Designing a minibinder for GTP pyrophosphokinase

A histidine on a surface helix is the landmark of this site on GTP pyrophosphokinase from Gammaproteobacteria. Its ring can both pack against other side chains and form hydrogen bonds. The site also includes nonpolar helical surface and a loop bearing neighboring aspartates.

Target sequence: MMRKAISPSEQLGLAIKIASEVHLGQFDKSGEPYILHPLHLMQQFLFDKELAVIAVLHDVIEDSEGTVTLNNLQDAGFSHRVCSAVQLLTHQSDQDYIDDYILGICANVDAVRVKRKDLEHNSNITRLKKLGTKDFSRLEKYHNAFVMLSDTLVTVE

Starting binder, 90 residues: SEYEDIVRSLDEIEEMADKIVKLAEDKDFDEVIKELKEFKKDVDKFLEEVEKYKDDNDEGLEEMEKYYNKAQKEYVKLHKEVFKELRKKK

The predicted pose of the binder on its target:
Amino acid sequence: MMRKAISPSEQLGLAIKIASEVHLGQFDKSGEPYILHPLHLMQQFLFDKELAVIAVLHDVIEDSEGTVTLNNLQDAGFSHRVCSAVQLLTHQSDQDYIDDYILGICANVDAVRVKRKDLEHNSNITRLKKLGTKDFSRLEKYHNAFVMLSDTLVTVE
Amino acid sequence: SEYEDIVRSLDEIEEMADKIVKLAEDKDFDEVIKELKEFKKDVDKFLEEVEKYKDDNDEGLEEMEKYYNKAQKEYVKLHKEVFKELRKKK
């Protein structure tokens, strides 16, 4: 066997380490350390450790500037469940947001669950210092994606 | 053999995906969604069989990883194509 997944508890500890390293020195729009966002999402999924792992890692590939790849996560012992969802949650620059990226996420219920919470957290206007026209356009986009993801959960359940 | 059964199942998955795309062009949402859900069950069963093969064997693991990834990619592609068509018909 080339590689076997490590336990969900071991995956969670490793995920927190990797995300902390990748997001070190990164800040959100409010000036807070970016790492607080994936940790907030993690806490929503502690009932299923692999969902928590997906939440912690959801931006790691996207934000690592090539230092963390899907193959790196597979080689580190993250399960196929985790890697499949993280791949879908990674937005590539050539993907249309709704018709490619969000629709791709809709194919995987773990990715849907994490992305819904991601959009909910990012749509919380009380986290923003100021609201302008650009913020409203972004919020509308997030709301439309959130509705699509919510409709998927109703259909598959 | 178990290996050969897996390869055959992947071929069947690819054939079924093509059939569902054609169905989506002219069918109502309920029938297309029903067929897509059954297809998802078939893909999930295939993925489980690949994982079991990898646990039980020391040979062909690279090919099985490729087959796993291909089946996942095929399902995601089909899902996107079907729902993109369904959104056009609203």

The starting binder meets the target mainly through its third helix, which runs from that histidine, His80, past Leu88 and Ala107 to Asp99 and Asp100. All structures and binding effects here are computed and would need experiments to confirm them. Each mutant is made from, and compared with, the best design so far, called the template.

1. What does tryptophan in place of Asn57 do, at a binder loop position with no lasting target contact? The mutant underperforms badly in silico and is set aside. It cannot be placed on the target with confidence. No lost contact at this position explains that, though asparagine may suit the loop's turn better than bulky tryptophan.

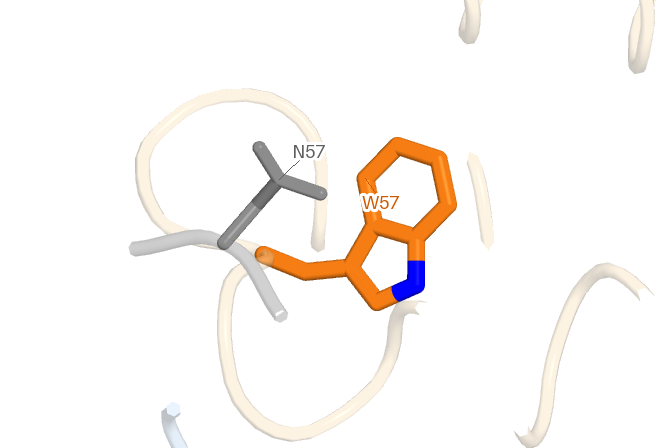
Tryptophan (orange) in place of Asn57 (gray), overlaid on the template's pose, with no target residue (blue in other close-ups) near enough to draw. Throughout, dashed lines are the polar contacts of just the one model drawn; only those that persist from model to model count as bonds in the text.

2. How does the binder fare with arginine in place of Lys84, a third-helix residue resting against target Asp99? The calculation favors the edit, and it enters the template. Arg84 forms a hydrogen bond to the backbone of Asp99 and a salt bridge with target Asp100. Its broad guanidinium group keeps the positive charge and probably offers this acidic loop better hydrogen-bonding geometry.

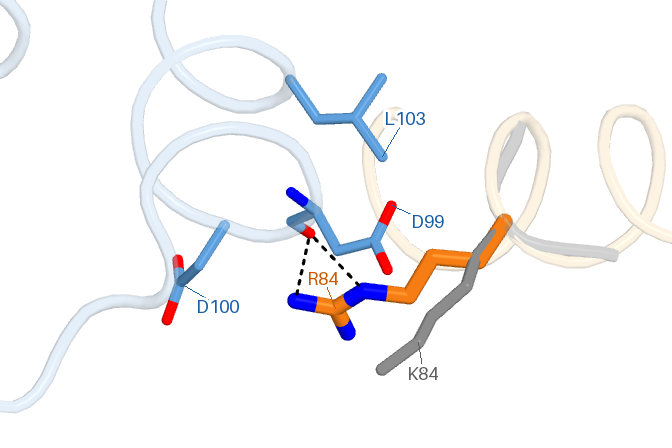
Arginine in place of Lys84, with target Asp99, Asp100 and Leu103.

3. What follows from phenylalanine in place of Leu61 together with leucine in place of Gln72? On the third helix, Leu61 grazes target Met1, while Gln72 hydrogen-bonds to target Ser84. The pair is predicted to impair binding severely, and neither edit is kept. No reliable bound arrangement emerges. The ring may crowd the start of the target chain, or leucine may fit poorly by Ser84, but the effects cannot be separated.

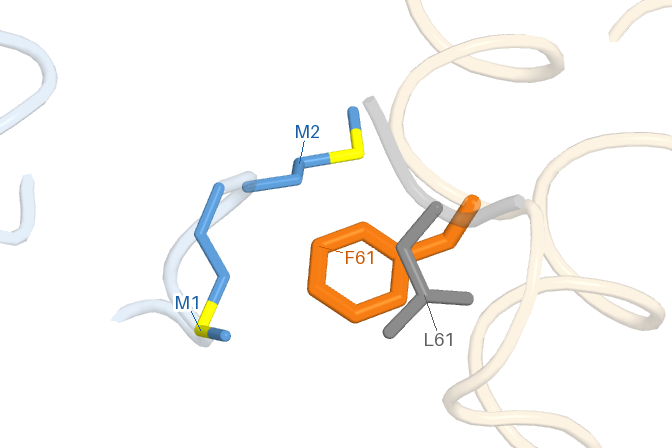
Phenylalanine in place of Leu61, with target Met1 and Met2.

4. What about phenylalanine in place of Met64, which lies on the third helix without consistently touching the target? This mutant is strongly disfavored by the calculation, so methionine stays. Phe64 makes no steady contact either, and binder Glu65 stops packing against target His80. The rigid ring may disturb how its neighbor is presented.

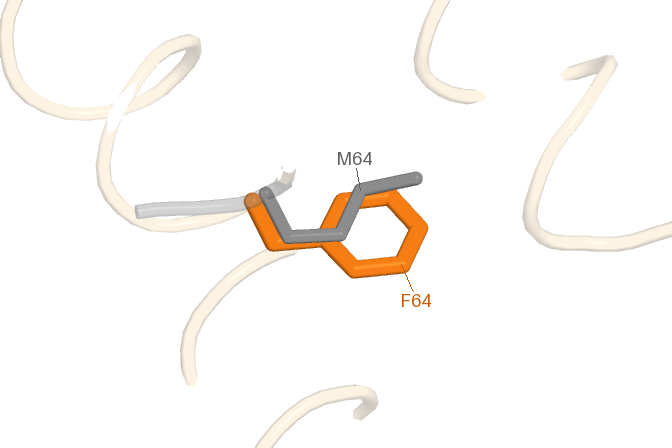
Phenylalanine in place of Met64, with no target residue close enough to show.

5. What happens with phenylalanine in place of both Tyr68 and Gln72? On the third helix, Tyr68 leans on target His80 and Gln72 hydrogen-bonds to target Ser84. The mutant outperforms the template in silico and replaces it. Phe68 still meets His80, while Phe72 lies across target Ser84, Gln87 and Leu88. The binder shifts, so that its Asp5 touches target Ser79 and hydrogen-bonds to the backbone and side chain of His80. Binder Glu51 gives up its hydrogen bond to His80, and binder Lys80 its packing against target Asp100. Broader nonpolar coverage plausibly helps, although neither edit can be credited alone.

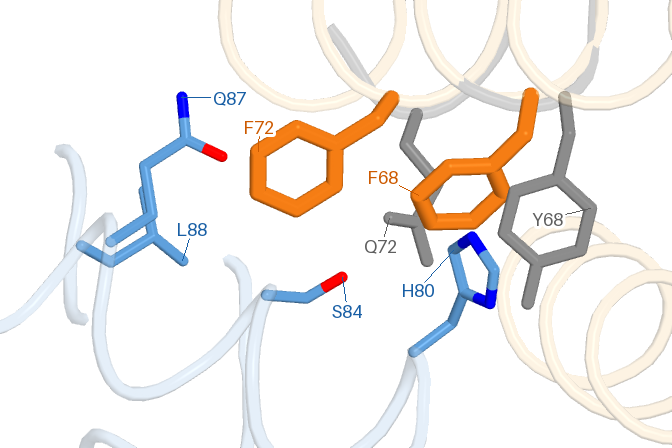
Phenylalanine in place of Tyr68 and Gln72, with target His80, Ser84, Gln87 and Leu88.

6. How does valine do in place of Phe68, the ring against target His80? The calculation heavily disfavors it, and the template stands. The mutant has no convincing placement on the target. Valine is probably too short to cover the histidine, and its branched side chain is less suited to a helix.

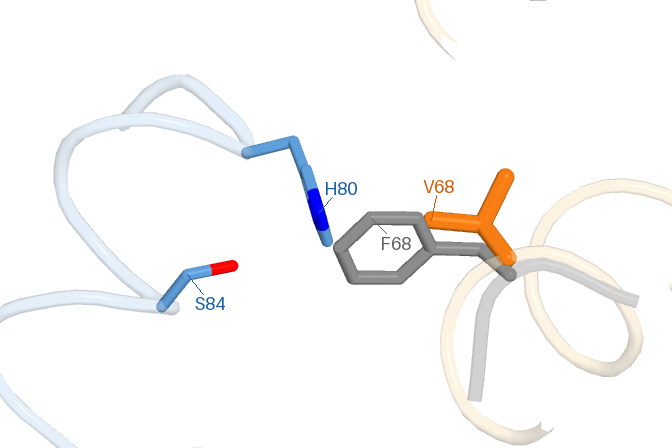
Valine in place of Phe68, with target His80 and Ser84.

7. What is the effect of asparagine in place of Leu23, a first-helix residue touching target Thr155? The edit is predicted to impair binding and is dropped. Asn23 holds no steady contact, and the binder moves. Its Lys37 hydrogen-bonds to the backbone of Thr155 and its Glu51 returns to target His80, but its Asp5 lets go of Ser79 and His80. Leucine's nonpolar contact may help hold the template's orientation.

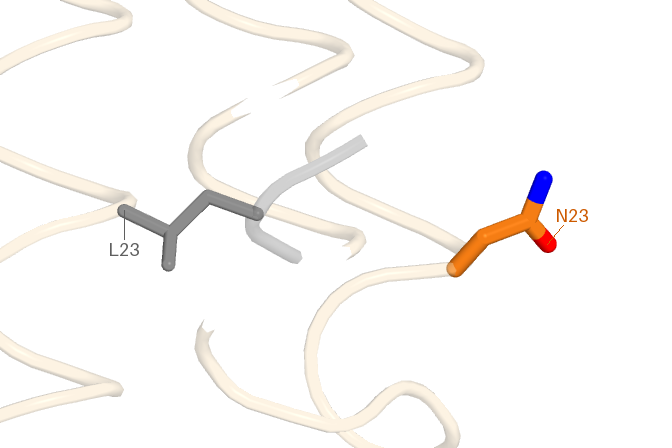
Asparagine in place of Leu23, with the template overlaid on the new pose and no target residue near enough to draw.

8. What comes of tyrosine in place of Lys80? This third-helix lysine forms a salt bridge with target Asp100 and lies along target Leu103 and Gly104. The mutant underperforms by a wide margin in silico, so lysine remains. Its bound position is uncertain, but tyrosine cannot supply the charge, and its ring may not fit where the flexible chain lies.

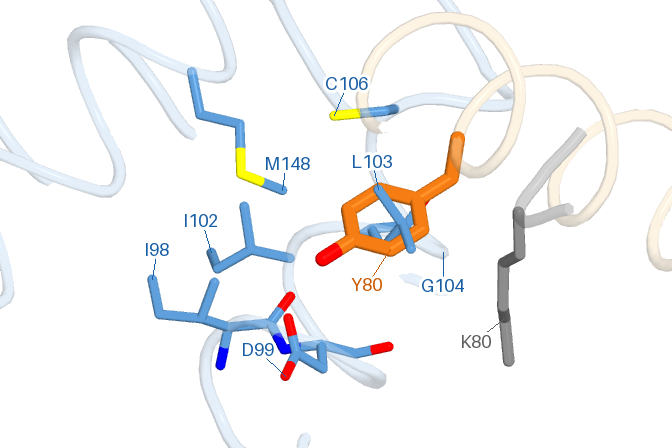
Tyrosine in place of Lys80, overlaid on the template's pose, with target residues including Asp99, Leu103 and Gly104.

9. How does the design respond to glutamine in place of Asp58, which touches target Met2 from the start of the third helix? Predicted binding is greatly impaired, and the edit is discarded. There is no dependable complex to inspect. Aspartate often stabilizes a helix's first turn, so the cost could lie in the binder's own structure as well as in the contact.

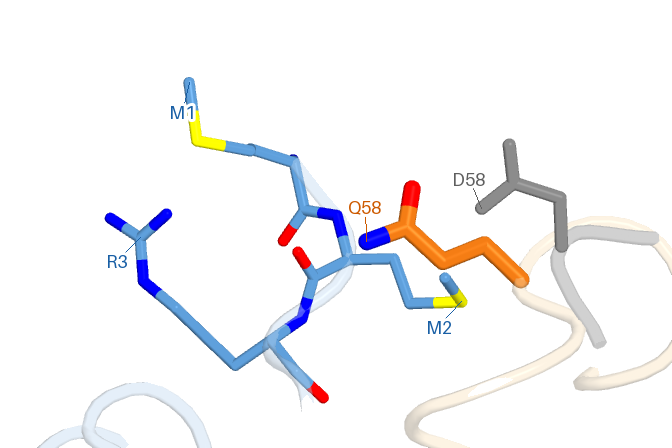
Glutamine in place of Asp58, overlaid on the template's pose, with target Met1, Met2 and Arg3.

10. What do methionine in place of Phe39 and glutamate in place of Lys77 do together? Neither original residue, on the second and third helices respectively, keeps contact with the target. The calculation strongly disfavors the pair, and both are left behind. No trustworthy pose results, and the contacts do not explain why. Altered internal packing or surface charge could be responsible.

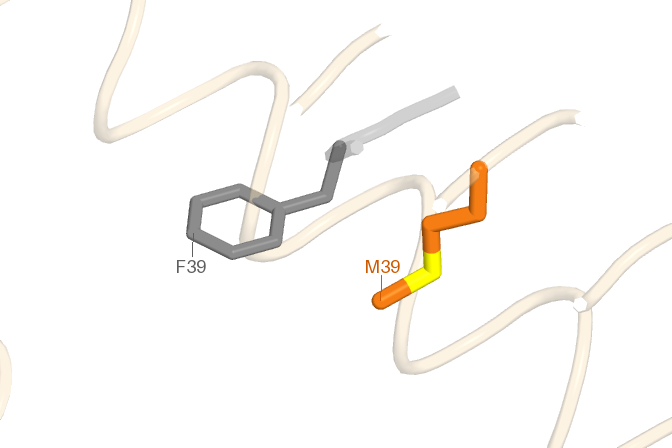
Methionine in place of Phe39, overlaid on the template's pose, with no target residue within drawing range.

11. What about glutamine in place of Glu12 along with histidine in place of Phe68? Glu12, on the first helix, has no regular target partner, whereas Phe68 rests on target His80. In silico, the mutant greatly underperforms the template, which is retained. Gln12 finds no partner and His68 still meets His80, but the binder shifts and its Asp5 loses Ser79 and His80. A smaller, more polar ring may support this region less well, though the edit at position 12 could also contribute.

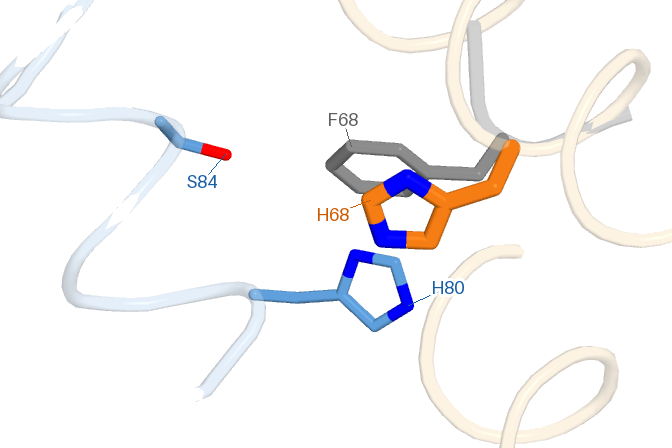
Histidine in place of Phe68, with target His80 and Ser84.

12. How does threonine fare in place of Arg84, which in this template hydrogen-bonds to the backbone of target Asp99 and touches target Leu103? It is predicted to impair binding sharply, so arginine stays. The mutant cannot be positioned reliably. Threonine lacks the reach and charge of both lysine and arginine, which likely matter beside the acidic loop.

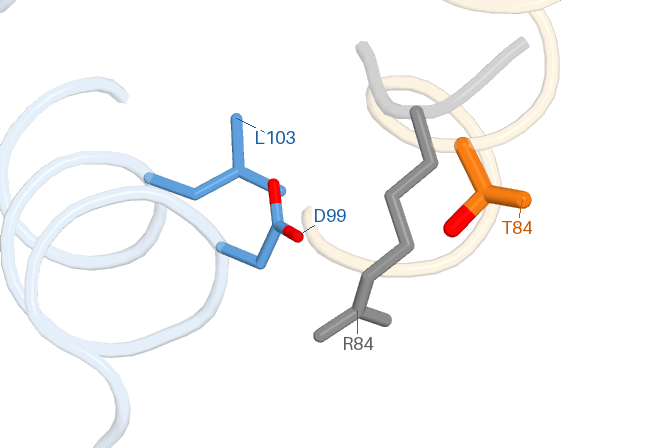
Threonine in place of Arg84, overlaid on the template's pose, with target Asp99 and Leu103.

13. What does asparagine in place of Phe68 do at the contact with target His80? The mutant is heavily disfavored by the calculation and is not kept. Its placement is unresolved. Taken with the valine and histidine mutants, this suggests that position 68 needs a large aromatic face, such as phenylalanine or tyrosine provides.

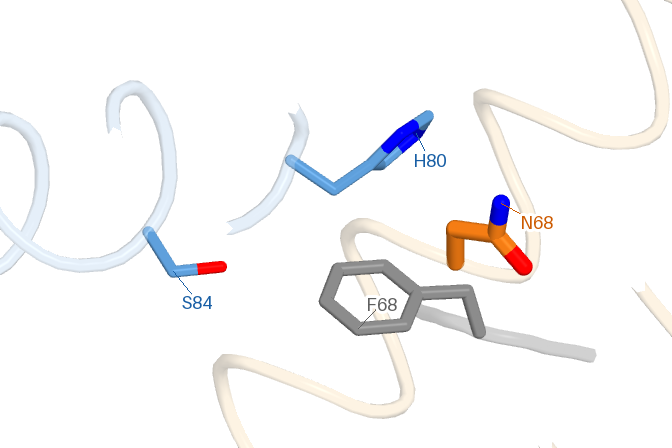
Asparagine in place of Phe68, overlaid on the template's pose, with target His80 and Ser84.

14. What results from phenylalanine in place of Leu23, against target Thr155? This mutant underperforms severely in silico, and leucine is retained. Phe23 still touches Thr155, so the contacts do not account for the drop. With asparagine also disfavored, the position seems to prefer a nonpolar side chain of moderate size.

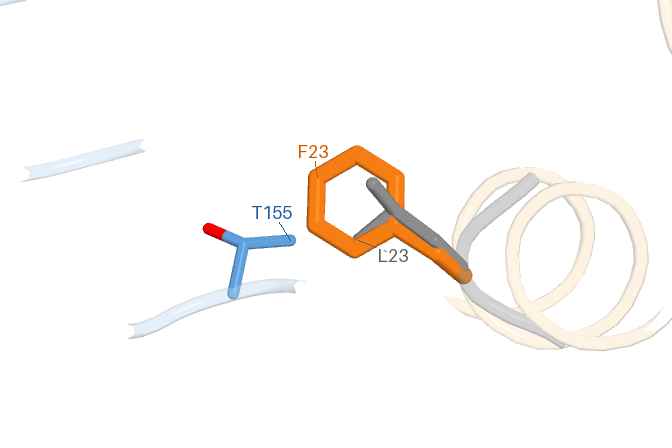
Phenylalanine in place of Leu23, with target Thr155.

15. What happens with phenylalanine in place of His79? This third-helix histidine sits against target Cys106 and Ala107 and hydrogen-bonds to the backbone of Cys106. The edit is predicted to improve binding and joins the template. Phe79 keeps the packing without the hydrogen bond. A nonpolar ring probably suits these small, nonpolar side chains well enough to outweigh that loss.

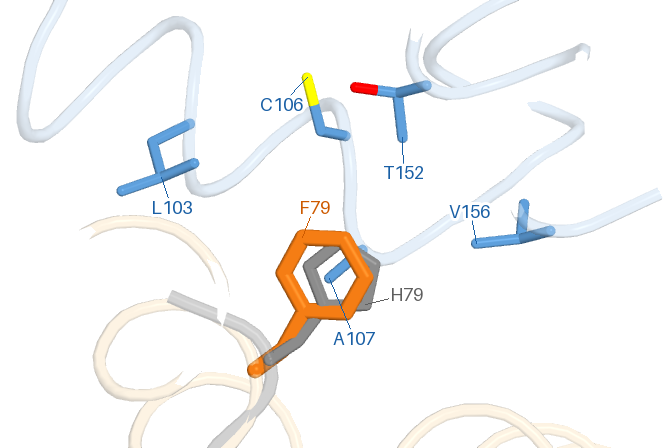
Phenylalanine in place of His79, with target Leu103, Cys106, Ala107, Thr152 and Val156.

The best design overall carries phenylalanine in place of Tyr68, Gln72 and His79, and arginine in place of Lys84. It far outperforms the starting binder in silico, and its interface is predicted with confidence.

Final binder: SEYEDIVRSLDEIEEMADKIVKLAEDKDFDEVIKELKEFKKDVDKFLEEVEKYKDDNDEGLEEMEKYFNKAFKEYVKLFKEVFRELRKKK

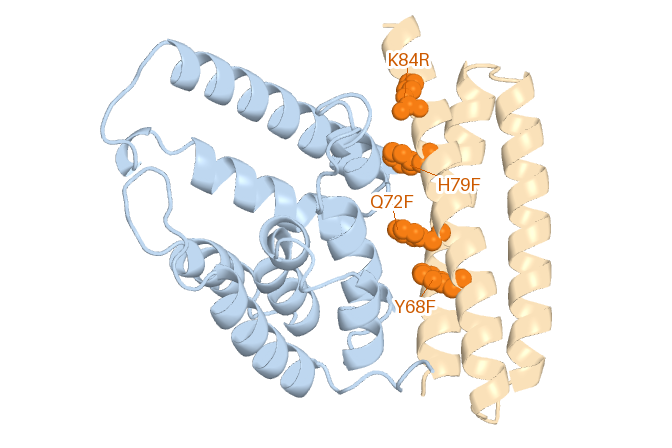
The final complex, with the target pale blue, the binder pale orange and the side chains that differ from the start as orange spheres.

The predictions favor a third helix with an aromatic, largely nonpolar face. Binder Phe68 covers target His80, Phe72 spans target Ser84, Gln87 and Leu88, and Phe79 meets target Cys106 and Ala107, with binder Tyr75 and Val76 filling in. Around His80, the binder's acidic Asp5 and Glu65 add hydrogen bonds.

At the target's acidic loop, long, positively charged side chains are favored: binder Lys80 pairs with Asp100, Arg87 pairs with Asp99, and Arg84 reaches the Asp99 backbone. On the binder's first helix, a medium-sized nonpolar residue, Leu23, suits target Thr155.

The predictions argue against small or polar replacements for Phe68, uncharged replacements for Lys80 or Arg84, and a polar or bulkier residue at position 23. They also favor keeping binder Asn57, Asp58 and Met64, where edits can be costly despite little or no direct contact with the target.